The starting design was a 78-residue minibinder, with a loop joining its first and second helices, and it had no reliably predicted seat on its target, membrane steroid-binding protein 1 from Triticum urartu. All structures and outcomes here are model predictions, unverified by measurement.

Target sequence: MGKLGELSEEELRQYDGSDRTKPLLMAIKGQIYDITRSRTYYGPGGPYAIFAGKDASRALAKMSFEPQDLTSDVSGLGPFELDALIDWEYKFVSRYNMVGTVKEDDSDERRRHKHIPMRPPRAVEAGHLCRSR

Starting binder: DPRERVRRRLAEAKERILRARRSPEFTREEVASIAAFELRAALAFAREVFGGSSPEEVREEIRRVSRAFEKILQELFP

Trial 1 made Phe26→Tyr in the binder's loop and Val31→Phe in helix 2. Without a dependable pose, neither old residue had assignable contacts. What the pair produced was essentially unaltered predicted binding. The added aromatic bulk left the placement uncertain, and the starting design remained the incumbent, the best design so far.

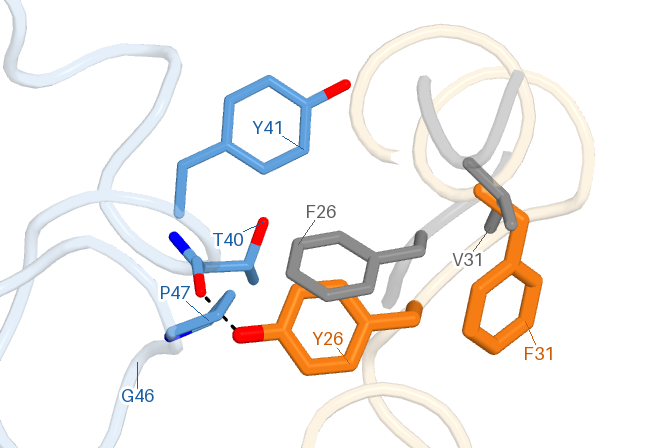
Phe26→Tyr and Val31→Phe with target Thr40, Tyr41 and Pro47; old side chains are gray, new ones orange and target residues blue. These views use one predicted model apiece and draw its polar contacts as dashes; the discussion ignores those that don't recur across predictions.

Trial 2 made Phe45→Tyr in helix 2, again with no known partner. Introducing it kept predicted affinity about level. The extra hydroxyl did not settle the pose, and the mutation was dropped.

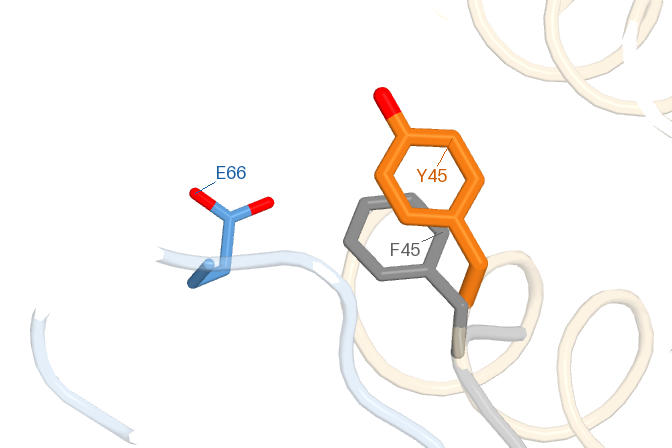
Phe45→Tyr with target Glu66.

Trial 3 paired Phe26→Pro in the loop with Ile34→Val in helix 2, both without defined contacts. According to the prediction, the variant bound much as the incumbent did. A stiffer loop residue and a shorter helix side chain still gave no clear placement.

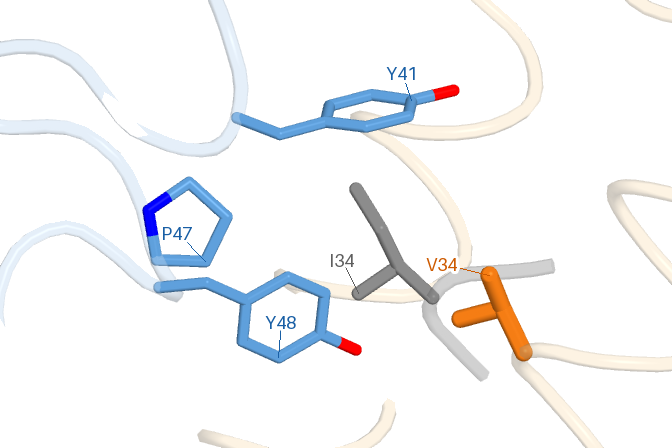
Ile34→Val with target Tyr41, Pro47 and Tyr48.

Trial 4 made Arg9→Ile in helix 1 and Val31→Tyr in helix 2 of the still unplaced binder. The computed result was roughly unchanged binding. The added hydrophobic surface found no dependable site, so the incumbent stayed.

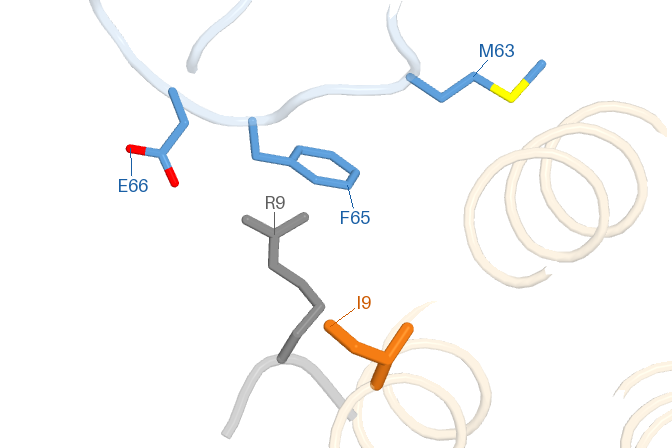
Arg9→Ile with target Met63, Phe65 and Glu66.

Trial 5 made Arg16→Tyr and Arg19→Thr, replacing helix 1 residues whose partners were unknown. Introducing them lowered predicted affinity, and they were discarded. Two positive charges were gone, but with neither design reliably placed, contacts could not explain the loss.

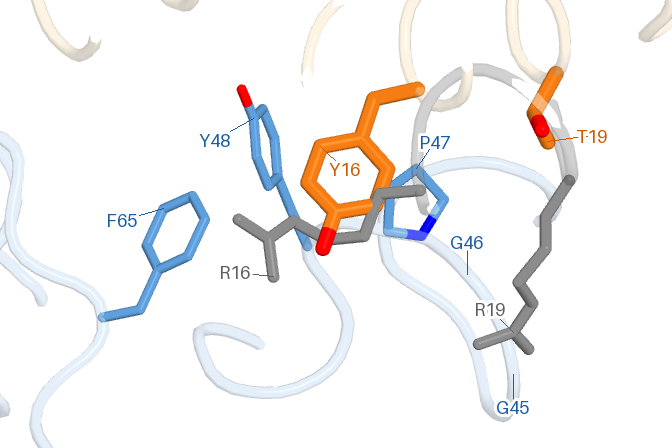
Arg16→Tyr and Arg19→Thr with target Gly45, Pro47, Tyr48 and Phe65.

Trial 6 made Ser33→Glu in helix 2, where the serine had no assignable contact. According to the prediction, this variant bound far better than the incumbent and replaced it. The binder now had a defined pose, yet Glu33 only grazed target Tyr41. So light a touch did not explain the gain; the negative charge, or glutamate's greater preference for helices, may have helped indirectly.

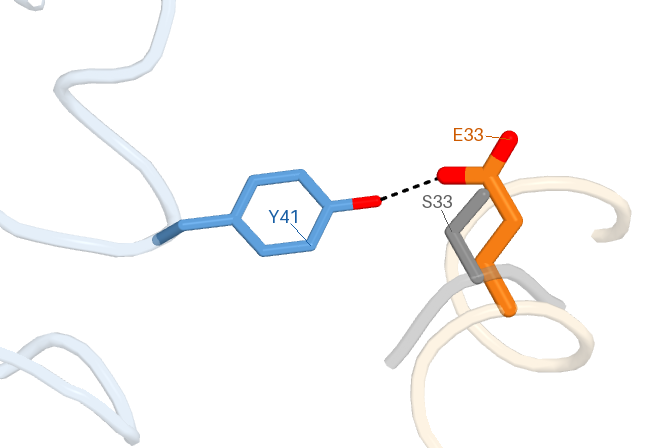
Ser33→Glu with target Tyr41.

Trial 7 made Arg16→Asn and Arg19→Val in helix 1. Arg16 had rested against target Phe65, while Arg19 had brushed target Gly45 and Pro47. What these mutations produced was weaker predicted binding, and the pose shifted. Asn16 made a backbone hydrogen bond with target Tyr41 and lay against Pro47 and Tyr48, while Val19 skimmed target Thr40 and Tyr41. Binder Phe26 and Glu30 met target Arg95, the latter through a salt bridge. However, binder Glu25 and Phe26 lost target Thr40, and Phe26 also left Pro47. The new contacts apparently did not repay those given up, and the incumbent stayed.

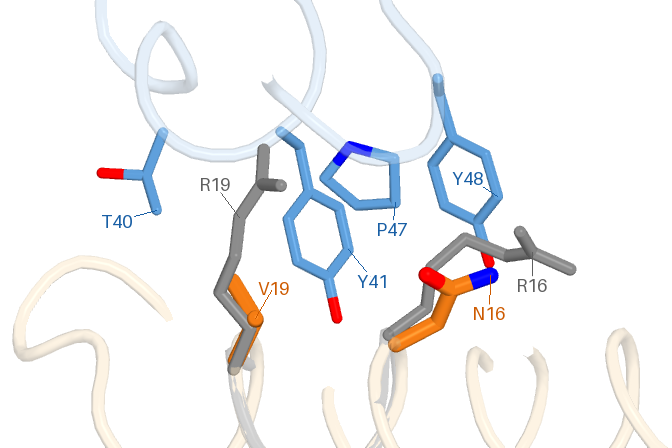
Arg16→Asn and Arg19→Val, with the old binder laid onto the new pose, and target Thr40, Tyr41, Pro47 and Tyr48.

Trial 8 made Phe37→Tyr in helix 2, where the ring nestled among target Tyr48, Met63, Phe65 and Trp88. Introducing it reduced modelled affinity, so phenylalanine was retained. Tyrosine kept the same neighbours, suggesting that its hydroxyl paid for shedding water in a largely nonpolar pocket without gaining a hydrogen bond.

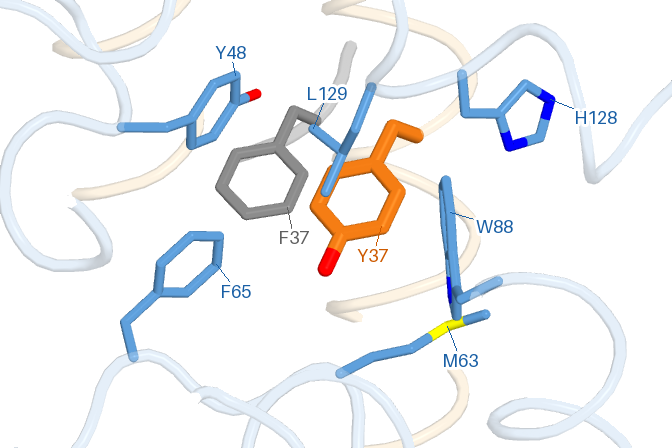
Phe37→Tyr with target Tyr48, Met63, Phe65 and Trp88.

Trial 9 made Glu33→Tyr, replacing the helix 2 glutamate that lightly touched target Tyr41. The variant was predicted to bind far worse than the incumbent and was rejected. It had lost its defined pose. As neither serine nor tyrosine supported one, glutamate's charge or helix preference seemed more relevant than size.

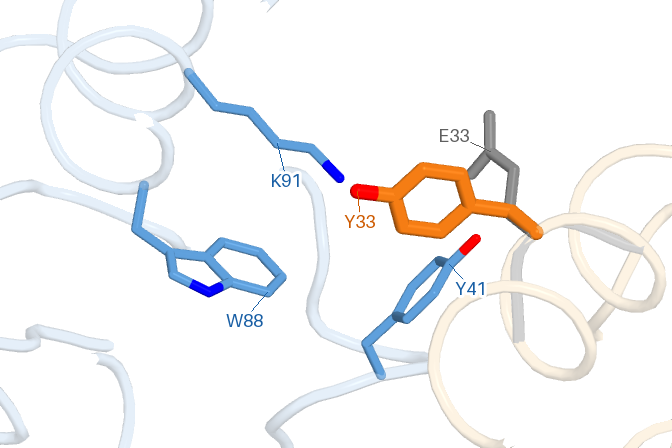
Glu33→Tyr, laid onto the earlier design's pose, with target Tyr41, Trp88 and Lys91.

Trial 10 combined Glu25→Asp in the loop with Glu38→Asn in helix 2. Glu25 had leaned on target Thr40, and Glu38 had both packed against and hydrogen-bonded to target Tyr48. What the combination produced was much tighter predicted binding, and it became the incumbent. Asp25 kept target Thr40, while Asn38 lay against target Phe65. Binder Ile34 traded target Tyr48 for Pro47, and binder Phe45 reached target Glu66. A shorter, neutral residue at 38 may have let the helix settle better on the aromatic surface, though neither mutation was tested alone.

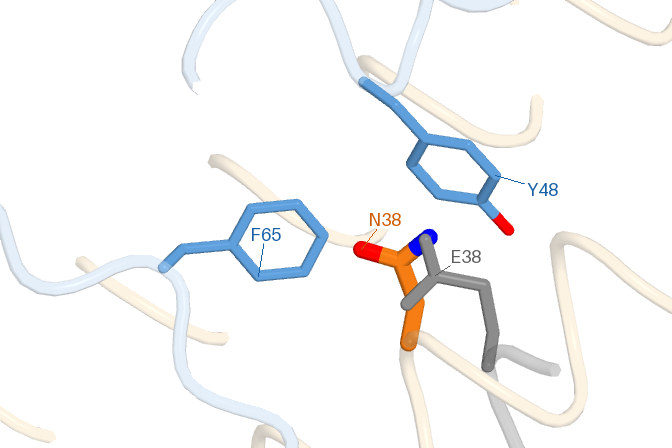
Glu38→Asn with target Tyr48 and Phe65.

Trial 11 made Phe45→Arg and Glu48→Thr in helix 2. Phe45 had contacted target Glu66; Glu48 had formed a salt bridge with target Lys62 while lying near the like-charged Asp69. Introducing the pair sharply lowered predicted affinity, and it was dropped. Arg45 stayed against Glu66 and added a salt bridge to it, but Thr48 made no lasting contact. Losing the Lys62 bridge, the aromatic ring, or both probably outweighed the new charge pair.

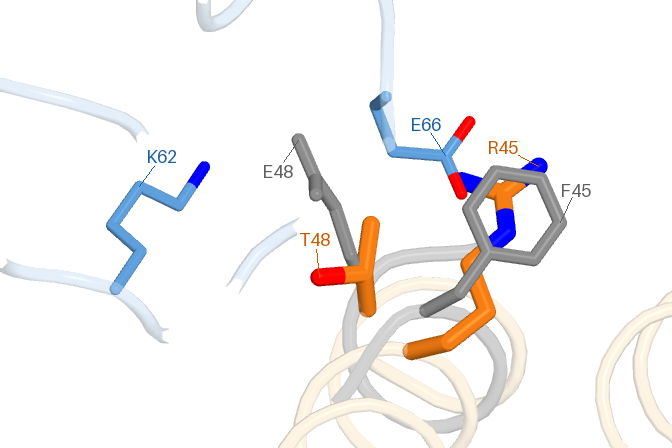
Phe45→Arg and Glu48→Thr with target Lys62 and Glu66.

Trial 12 made Arg16→Glu in helix 1, with Glu33→Ile and Phe37→Ile in helix 2. Arg16 had touched target Phe65, Glu33 had grazed target Tyr41 and Tyr48, and Phe37 had occupied the nonpolar pocket. According to the prediction, the variant bound far worse than the incumbent. No reliable pose remained. Reversing one charge, removing another and losing the pocket's ring could each have contributed.

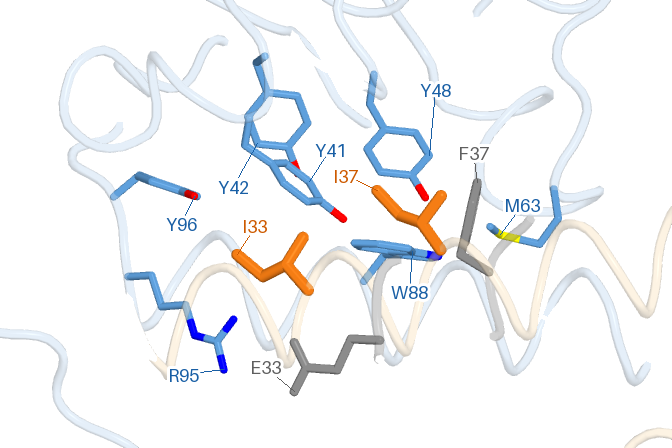
Phe37→Ile and Glu33→Ile with target Tyr41, Tyr48, Met63 and Trp88.

Trial 13 made Leu10→Val in helix 1 and Ser23→Asn in the loop, neither position being in steady contact with the target. What they produced was tighter computed binding, and both were carried forward. The new residues made no lasting target contacts either, leaving the gain unexplained; an effect on the binder's own shape was possible.

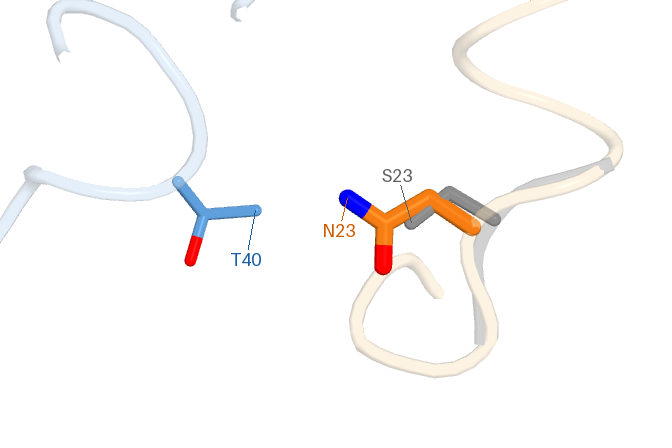
Ser23→Asn with target Thr40.

Trial 14 made Arg21→Ala in helix 1, with Ala41→Ser and Phe45→Tyr in helix 2. Arg21 had no steady partner, Ala41 had sat against target Phe65, and Phe45 against target Glu66. Introducing all three raised predicted affinity, giving a new incumbent. Ser41 hydrogen-bonded to the backbone of target Met63 and packed with Met63 and Phe65. Tyr45 kept Glu66, and Ala21 stayed out of the interface. Binder Glu30 gained target Tyr41, while binder Asp25 lost a backbone hydrogen bond with target Arg131 and Phe37 lost target Leu129. The serine's hydrogen bond was a plausible contributor, but its effect was not isolated.

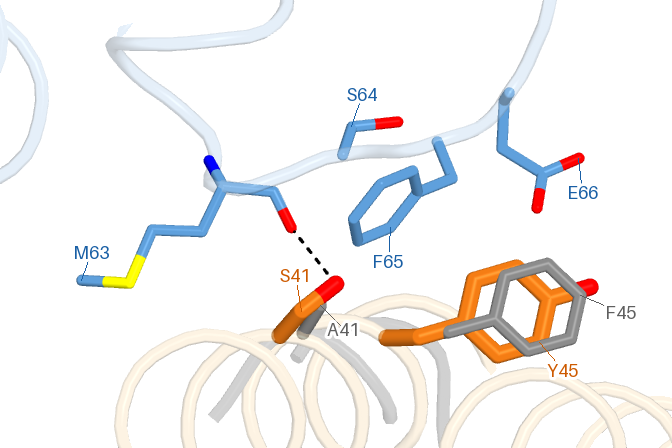
Ala41→Ser and Phe45→Tyr with target Met63, Ser64, Phe65 and Glu66.

Trial 15 made Arg9→Lys in helix 1, where arginine had formed a salt bridge with target Glu66. The variant was predicted to bind about as well as the incumbent, which stayed. Lysine preserved the bridge and also lay against Glu66, suggesting that either positive side chain could serve.

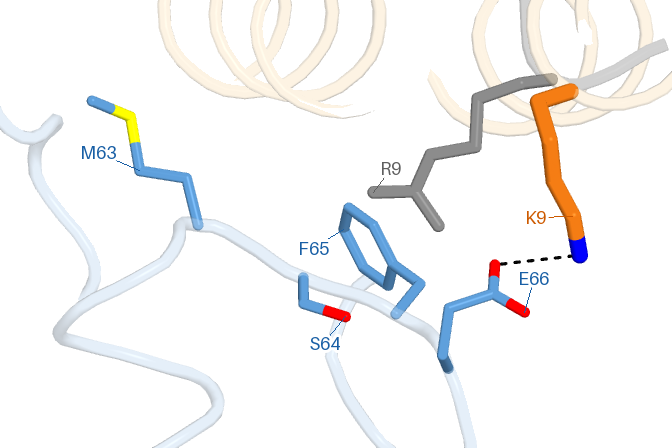
Arg9→Lys with target Met63, Ser64, Phe65 and Glu66.

Trial 16 made Arg16→Tyr in helix 1 and Ser41→Ile in helix 2. Arg16 had rested on target Pro47 and Phe65, and Ser41 had fitted against target Met63 and Phe65, hydrogen-bonding to the Met63 backbone. What the pair produced was much weaker predicted binding, and the pose became uncertain. Isoleucine has no hydroxyl for that bond and may have crowded the site. Arg16→Tyr had also appeared in the weaker variant of trial 5, so either mutation could have been responsible.

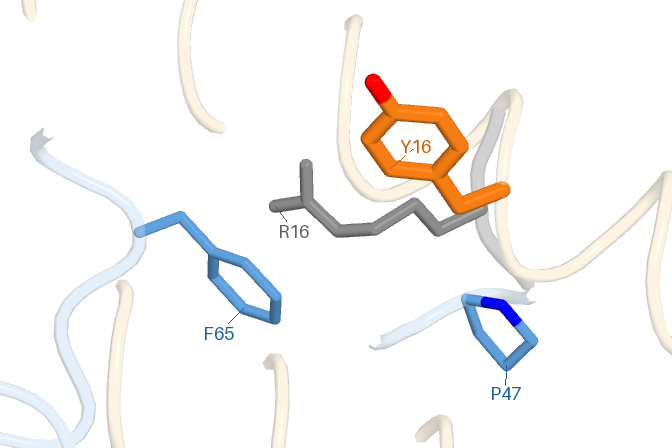
Arg16→Tyr, laid onto the earlier design's pose, with target Pro47 and Phe65.

The best design was the incumbent from trial 14, with a confidently modelled interface and far better predicted binding than the start. It carried Leu10→Val, Arg21→Ala, Ser23→Asn, Glu25→Asp, Ser33→Glu, Glu38→Asn, Ala41→Ser and Phe45→Tyr.

Final binder: DPRERVRRRVAEAKERILRAARNPDFTREEVAEIAAFNLRSALAYAREVFGGSSPEEVREEIRRVSRAFEKILQELFP

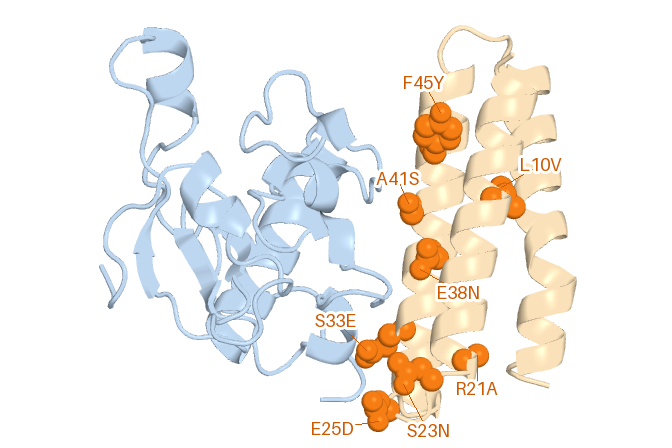
The final complex, with the target pale blue, the binder pale orange and side chains that differ from the start as orange spheres.

The predictions favored an interface carried mainly by helix 2, with phenylalanine at binder position 37 among target Tyr48, Met63, Phe65 and Trp88. Beside it they favored compact, neutral side chains: Asn38 against target Phe65, and Ser41 bonding to the backbone of target Met63, a residue that binder Arg40 also touched. Binder Asp25, Phe26, Glu30 and Ile34 covered the target's Thr40, Tyr41 and Pro47 patch, while binder Arg16 spanned target Pro47 and Phe65. Target Glu66 was met by a positive residue at binder position 9 and an aromatic ring at 45, and target Lys62 by glutamate at 48. Glutamate at binder position 33 was strongly favored despite its scant contact.

The predictions disfavored tyrosine at binder positions 33 and 37, each tested alone. They also went against every variant that replaced Arg16, against isoleucine at 33, 37 or 41, and against Arg45 with Thr48, although those changes were only ever tried in combination.